Side chains at the interface of a minibinder and an ArsC family protein

The surface that the binder covered on its target, an ArsC family protein, was centred on an exposed β-strand. Around this strand lay hydrophobic side chains, loops bearing polar and positively charged groups, and both ends of the target chain. All structures and binding outcomes described here were computed predictions, and none was measured in an experiment.

Target sequence: MQPPTAKELSAWQKQSGLPLKRYFNTSGLQYRALGLKERLPEMTEREQLELLAADGMLVKRPILVTDTAVLVGFRETEWEGML

Starting sequence of the 76-residue minibinder: GVTYRFTLGNKTLIFPEEGKPIEPDSPEEAVEKLKPSVTNDEDDEPIDSAKLYRHLSRFLNELFSNPEDSRIDISQ

This is the structural model for those sequences.
């Protein structure tokens, strides 16, 4: 069993309607080390999903999945009423 | 790394993180493990630690109080 798979991430991204960049831990050391700020605009969605699936430390924490929404990262206004 | 998945009814809280898989025995242990792993994105507003604690504690207390409607999955 693996960290979040590309299939899971793709389904979550579609349900949330959020840009895939929101799923990246942009303050993380690995994000910076890979130069992703400059690279992401040049990458396809498939490439981005596979990158997130290959390194869970690139994934923003936490993710909340419900019947009606997928919330990425903790944002109190979004989380109020969901838990 | 490991991925924690805390399911209560139709809600799943997912934490990909580093370290060894440790199954928490209580909601307090789970909060202590997970709160510091929450990401703080430079492009977002700072996270209010008390509000984060409140939301995590409420979810995890309910999860541990309803074992018949909850699951904890830890995967590598």
């Amino acid at each position: 069993m693996q960290p979040p798979t590309a299939k899971e991430l793709s389904a979550w991204q579609k349900q949330s309607g959020l840009p895939l960049k929101r799923y990246f831990n942009t303050s993380g050391l690995q994000y910076r080390a890979l130069g992703l700020k400059e690279r992401l605009p040049e990458m396809t969605e498939r490439e981005q999903l596979e990158l997130l699936a290959a390194d869970g430390m690139l994934v923003k924490r936490p993710i909340l999945v419900t019947d009606t929404a997928v919330l990425v990262g903790f944002r109190e206004t979004e989380w109020e009423g969901m838990l | 790394g490991v991925t924690y998945r805390f399911t209560l009814g139709n809600k799943t809280l997912i934490f990909p993180e580093e370290g060894k898989p440790i199954e928490p025995d209580s909601p307090e242990e789970a909060v202590e493990k997970l709160k510091p792993s929450v990401t703080n994105d430079e492009d977002d507003e700072p996270i209010d630690s008390a509000k984060l604690y409140r939301h995590l504690s409420r979810f995890l207390n309910e999860l541990f109080s309803n074992p018949e409607d909850s699951r904890i999955d830890i995967s590598q």

In the starting model, the binder's second strand ran alongside the target's strand, with binder Thr12 and Ile14 forming backbone hydrogen bonds to target Val65 and Ile63. An acidic binder loop reached target Lys60 and Arg75, and the binder's second helix lay over target Phe74 and Leu83. Each round made one or two changes to the running best, which at first was this design.

Round 1 combined T12L and L52M, and predicted binding fell sharply. Binder Thr12 had paired with the backbone of target Val65, while binder Leu52 had rested against target Phe74. The variant could not be placed reliably on the target, so there were no new contacts to show which change did the damage. Both were discarded.

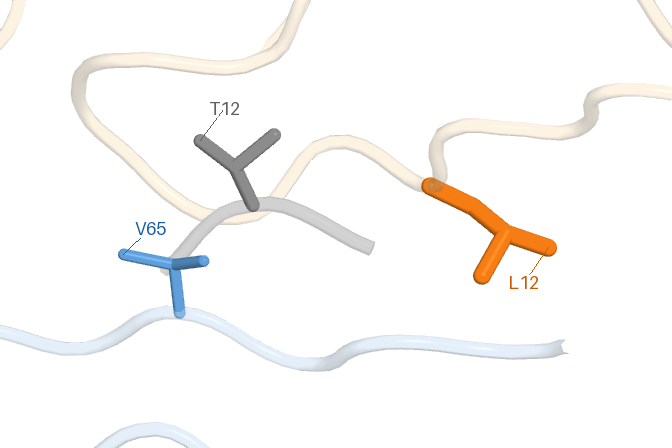
T12L near target Val65, with the variant overlaid on the earlier pose, the old side chain in gray, the new one in orange and the target in blue. Only one of the repeated predictions is pictured each time, with dashes for its possible hydrogen bonds; only those that persist from model to model count as bonds in the text.

Round 2 made E17R and N40E, which left computed binding about level. Binder position 17 only grazed target Met57 and Arg61, whichever charge it carried. Binder position 40 held target Ser27 through a backbone hydrogen bond, which glutamate could supply as well as asparagine. The running best stayed as it was.

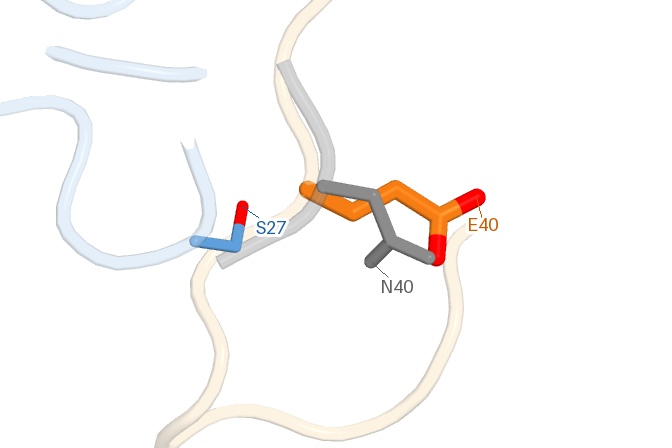
N40E beside target Ser27.

In round 3, E42Q made no appreciable difference to predicted binding. Binder Glu42 had formed a salt bridge with target Arg32, whereas the neutral glutamine merely brushed target Thr26. The bridge was probably worth little, as is common when water competes for charged groups. The change was not kept.

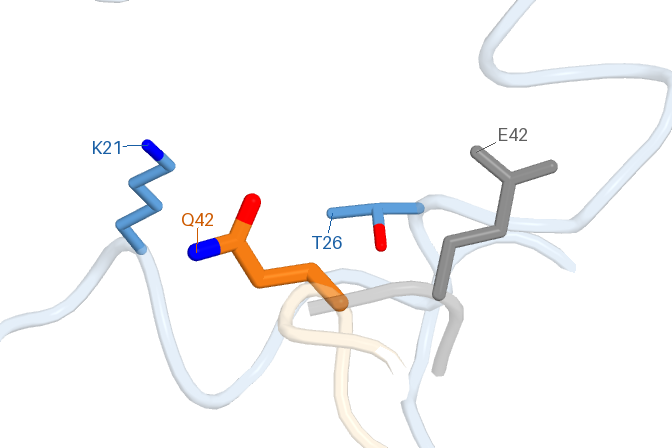
E42Q with target Lys21 and Thr26, the old binder overlaid on the new pose.

Round 4 paired T12F with L13Q and brought a large predicted loss. Binder Leu13 had nestled among target Pro62, Leu64 and Trp79, and the variant had no dependable modelled position. Burying a polar amide in that hydrophobic patch was a plausible cause, but the bulky ring at binder position 12 could also have contributed. Neither change went forward.

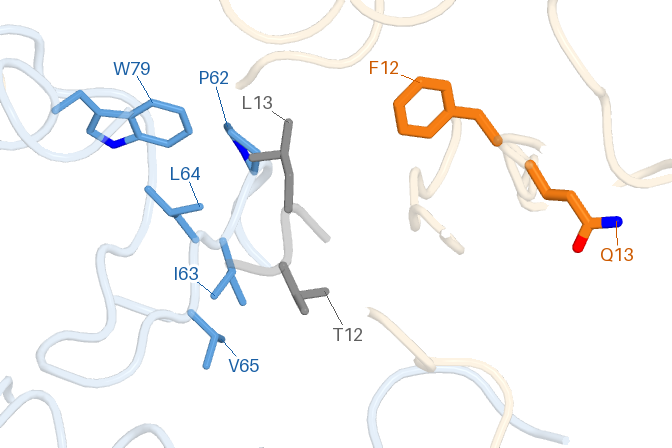
L13Q and T12F overlaid on the earlier pose, with target Pro62, Ile63, Leu64, Val65 and Trp79.

With I14M, in round 5, the design was predicted to bind more weakly. Methionine preserved the backbone bond to target Ile63 and the contact with target Trp12, but touched target Pro4 in place of Val65. A β-branched residue such as isoleucine favors a strand and has less flexibility to give up on binding, which may explain the loss. The binder kept Ile14.

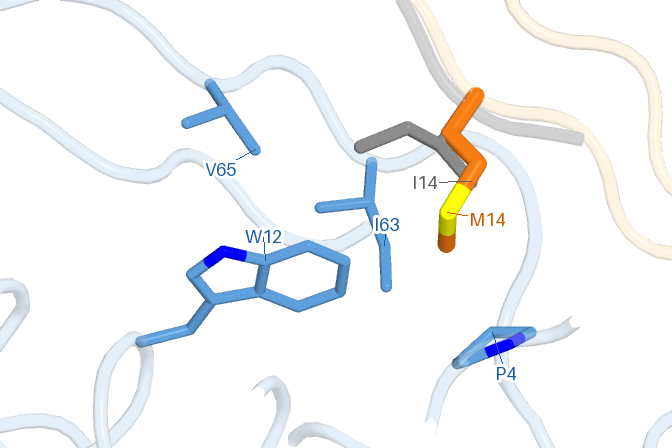
I14M among target Pro4, Trp12, Ile63 and Val65.

Round 6 introduced L13F and F59L, and computed binding went down steeply. Binder Phe13 still met target Leu64 and Trp79 but no longer touched target Pro62, while binder Leu59 maintained the contact with target Leu83. The patch around binder position 13 may have needed leucine's shape as well as its hydrophobicity, although the two changes were not separated. The pair was rejected.

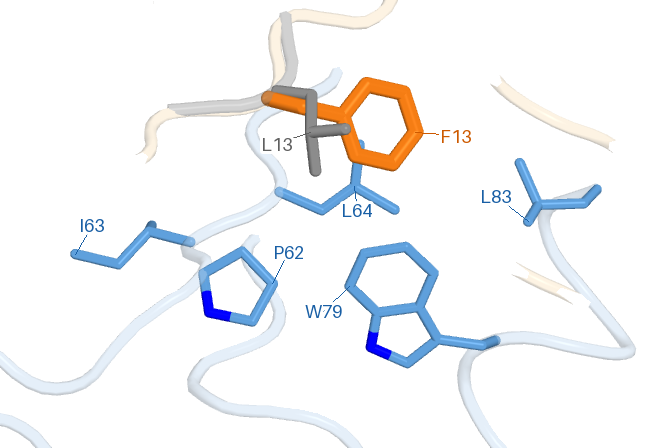
L13F with target Pro62, Leu64, Trp79 and Leu83.

Round 7, N10D, left the prediction essentially unchanged. Binder Asn10 had hydrogen bonded to target Asp67, and aspartate stayed in contact but put like charges side by side. The expected penalty did not appear, perhaps because water screened the charges at this loop. Asparagine remained in the running best.

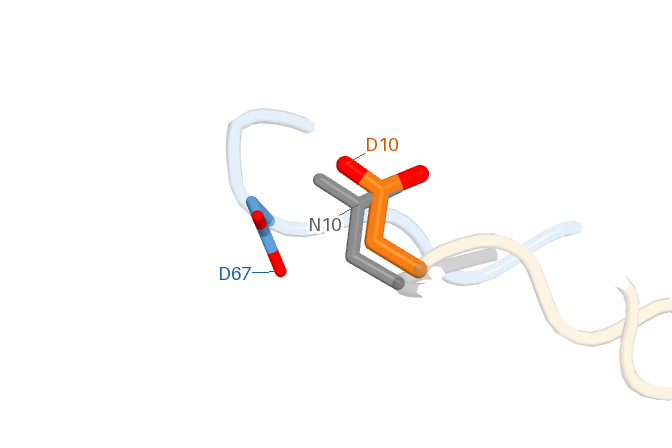
N10D next to target Asp67.

In round 8, I14V and P16T gave a design predicted to bind about as well as before. Binder Val14 retained target Trp12 but lost the packing against target Ile63 and Val65. Binder Thr16 lay against target Gly56 alone, where proline had also covered target Pro4, Val59 and Arg61. Both positions kept their backbone hydrogen bonds, and two β-branched residues may have supported the strand well enough to offset the lost packing. The changes were set aside.

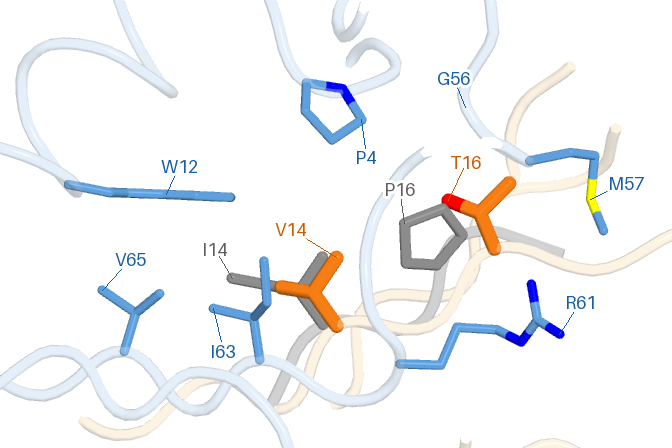
P16T and I14V with target Pro4, Trp12, Gly56, Arg61, Ile63 and Val65.

Round 9 made K51A, and computed binding held steady. Alanine still touched target Glu76, as the binder's lysine had, suggesting that the long chain and its positive charge added little even beside an acid. The change was not adopted.

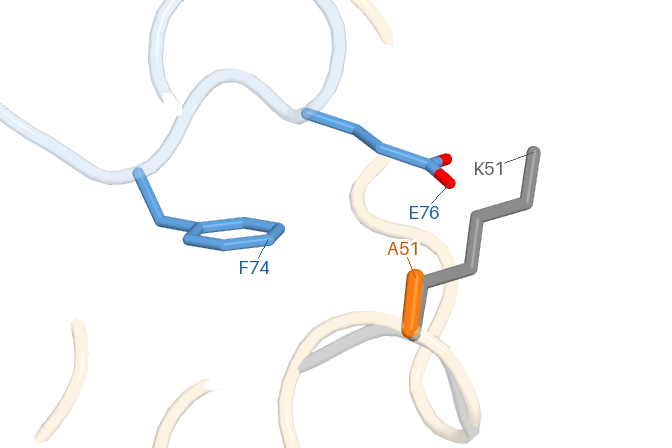
K51A near target Phe74 and Glu76.

Round 10 joined N40K with H55L, for neither a predicted gain nor a loss. Binder Lys40 gave up the backbone bond to target Ser27. Binder Leu55 kept histidine's contacts with target Phe74 and Glu80 and added target Glu76. Elsewhere salt bridges formed and some packing disappeared, so opposing effects may have cancelled. The starting design remained the running best.

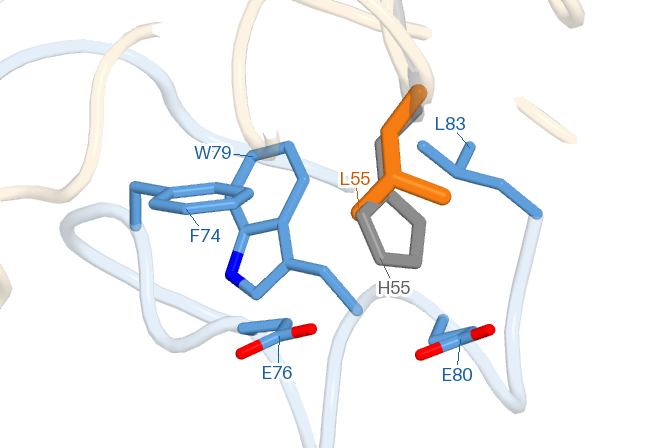
H55L with target Phe74, Glu76, Trp79, Glu80 and Leu83.

In round 11, T39L had no clear effect on predicted binding. Binder Thr39 had sat against target Asn25, Lys60 and Arg61 and hydrogen bonded to that arginine's backbone, whereas leucine made only glancing contacts. Binder Phe15, Glu17 and Ser37 picked up new interactions with target Arg61, which may have compensated. Threonine stayed.

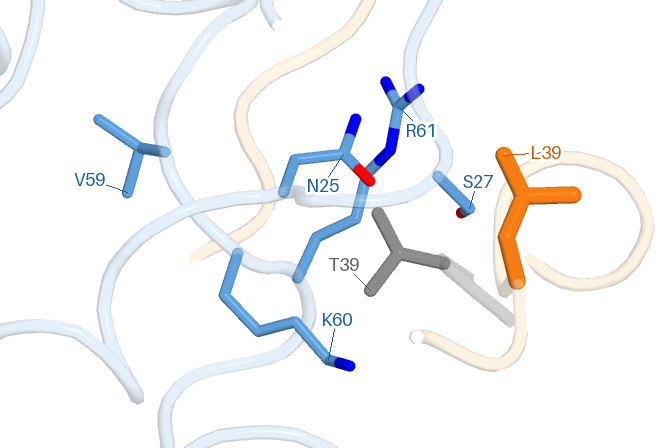
T39L beside target Asn25, Ser27, Lys60 and Arg61.

With H55W, in round 12, the design was predicted to bind more tightly. Binder His55 had touched target Phe74 and Glu80. Tryptophan spread across target Leu64, Phe74, Trp79 and Leu83 and hydrogen bonded to the backbone of target Trp79. An indole offers a broad nonpolar face together with an NH donor, a combination that probably suited this patch better than the smaller histidine or the leucine of round 10. The variant became the running best.

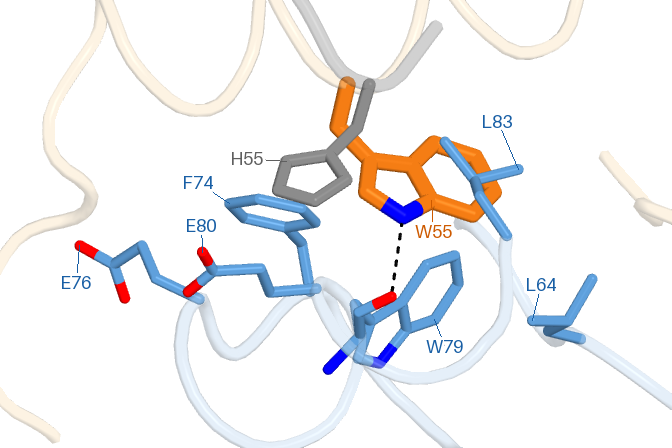
H55W among target Leu64, Phe74, Trp79, Glu80 and Leu83.

Round 13 added K11W and T12Q, and computed binding stayed about the same. Binder Trp11 extended lysine's contacts with target Thr66 and Met82 to target Leu64 and Leu83, and binder Gln12 kept the backbone pairing with target Val65. Binder Asn10, however, lost its hold on target Asp67, so the added hydrophobic contact may have come at a neighbor's expense. Neither change was retained.

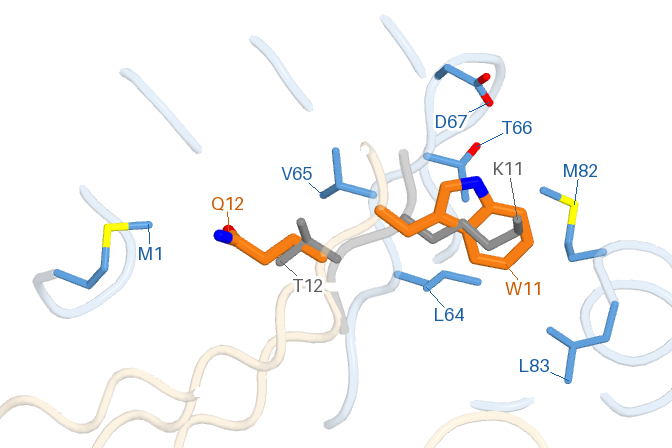
K11W and T12Q with target Leu64, Val65, Thr66, Asp67, Met82 and Leu83.

Round 14, S37A, was neutral for predicted binding. Binder position 37 hydrogen bonded to target Arg61 through its backbone both before and after, so the serine hydroxyl appeared dispensable. The running best was left unchanged.

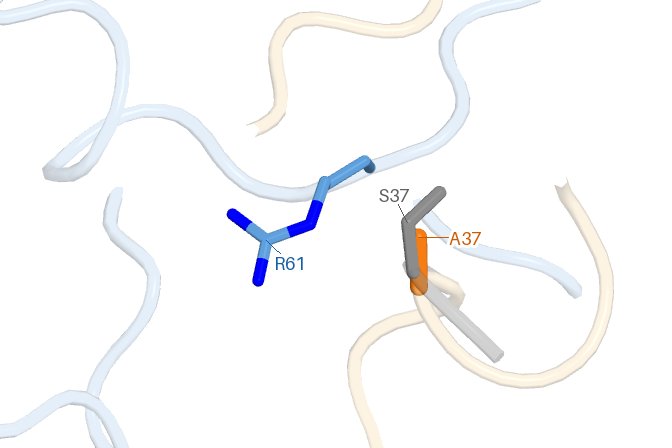
S37A beside target Arg61.

Round 15 combined P16I and K20E and produced a predicted gain. Like proline, binder Ile16 lay against target Pro4, Gly56 and Val59. It traded packing on target Arg61 for a backbone hydrogen bond to that residue, a bond present in the starting design but absent from the running best. Binder position 20 had no lasting contact with the target as either lysine or glutamate. A hydrophobic, strand-favoring residue at position 16 was the more visible explanation, but an indirect effect of the charge reversal could not be excluded. Both changes entered the running best.

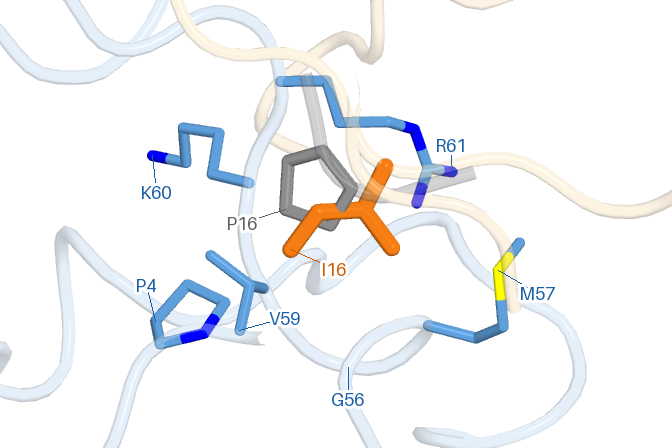
P16I with target Pro4, Gly56, Val59 and Arg61.

In round 16, N10K left computed binding roughly where it was. Binder Lys10 replaced asparagine's hydrogen bond to target Asp67 with a salt bridge. Neutral, negative and positive side chains had now fared alike here, suggesting that charge mattered little at this position. The change was dropped.

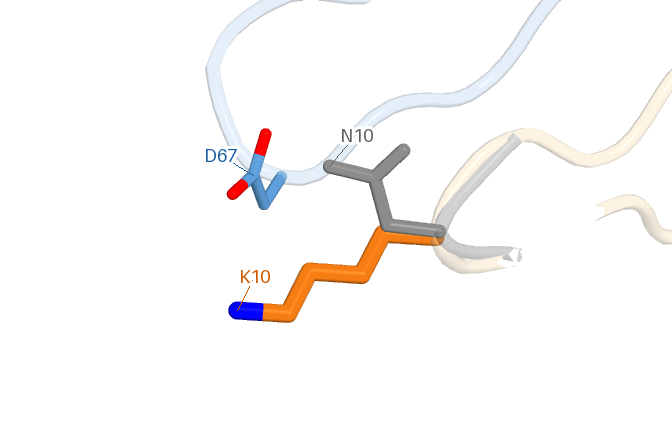
N10K next to target Asp67.

Round 17 made E17R and S75A, and computed binding went up. Binder Arg17 only skimmed target Met57, as glutamate had. Binder Ala75 stayed against target Met1 and Gln2 but lost serine's hydrogen bond to the backbone of that methionine. Elsewhere, binder Thr3 and Ile14 gained packing with target Pro3 and Ile63, respectively. These contacts did not clearly explain the gain, and neither change had been tried alone. Both were carried forward.

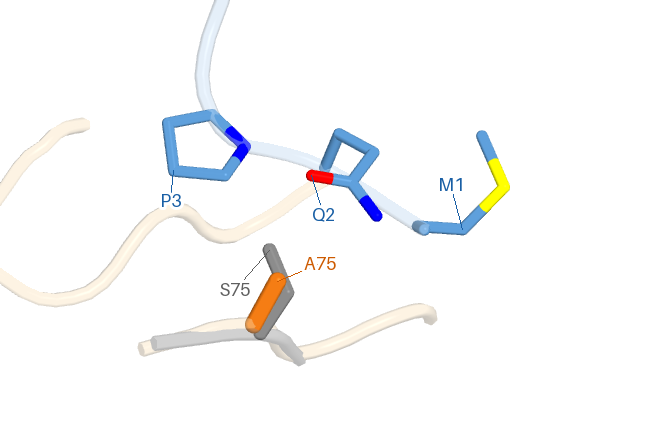
S75A near target Met1, Gln2 and Pro3.

Round 18 tested R58M, with no real shift in predicted binding. Methionine gave up the salt bridge from binder Arg58 to target Glu80 but preserved the contact with target Leu83. As in round 3, an individual ion pair seemed to contribute little. The running best kept its arginine.

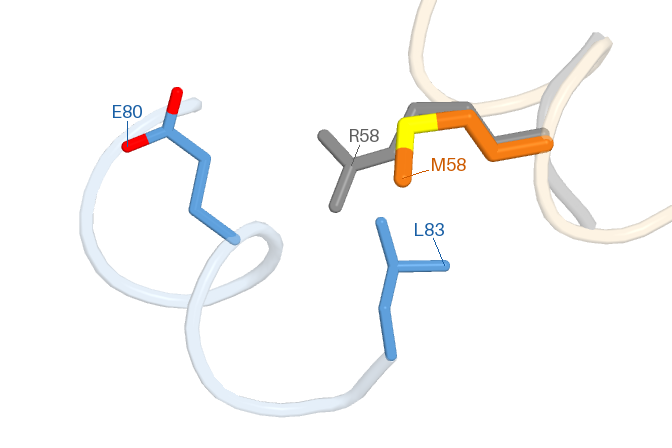
R58M with target Glu80 and Leu83.

Round 19 paired T12Y with N40L, and the result was a predicted loss. Binder Tyr12 kept the backbone bond to target Val65 and added packing against it, while binder Leu40 lost the backbone bond to target Ser27. Neighboring binder residues Val38, Thr39 and Asp41 also lost contacts. A disturbed loop was one possible cause, though losing the Ser27 bond had been tolerated in round 10, and bulk at position 12 was another. Both changes were discarded.

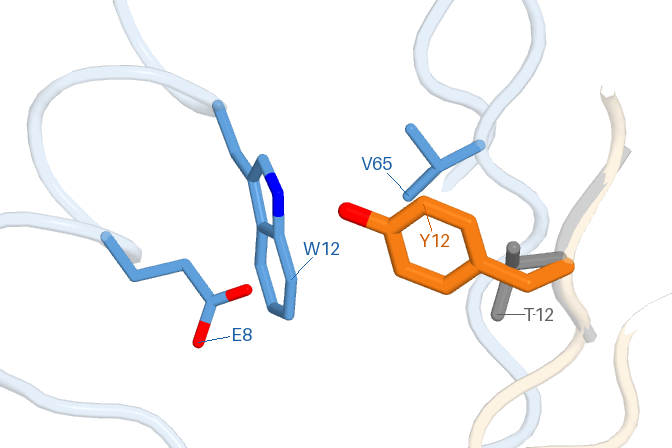
T12Y with target Glu8, Trp12 and Val65.

The best design overall was the one from round 17, carrying P16I, E17R, K20E, H55W and S75A. It was predicted to bind far more tightly than the starting design, and its interface was modelled with confidence.

Final sequence: GVTYRFTLGNKTLIFIREGEPIEPDSPEEAVEKLKPSVTNDEDDEPIDSAKLYRWLSRFLNELFSNPEDSRIDIAQ

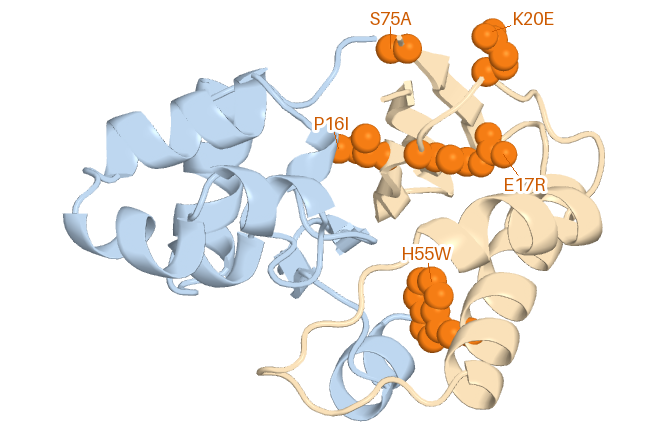
The whole final complex, with the target in pale blue, the binder in pale orange and the side chains that differ from the start as orange spheres.

Against this target, the predictions favored a paired strand flanked by well-fitted hydrophobic side chains. Binder positions 12 and 14 supplied the backbone bonds to target Val65 and Ile63. The preferred binder side chains were leucine at 13 against target Pro62, Leu64 and Trp79, a β-branched residue at 14 against target Trp12, and probably isoleucine at 16 against target Pro4, Gly56 and Val59. The clearest preference was for tryptophan at binder position 55, covering target Leu64, Phe74, Trp79 and Leu83, since this was the only gain traced to a single change. Binder Ile16 with Glu20, and Arg17 with Ala75, were supported only as pairs.

The binder's Asp41 and Asp44 met the positive charges of target Lys60 and Arg75 but were never varied, while making or breaking single salt bridges at binder positions 10, 42 and 58 did little to computed binding. The predictions argued against methionine at binder position 14. Less certainly, because each came with a second change, they also argued against glutamine or phenylalanine at 13 and against large hydrophobic or aromatic residues at 12, where the polar threonine and glutamine were tolerated.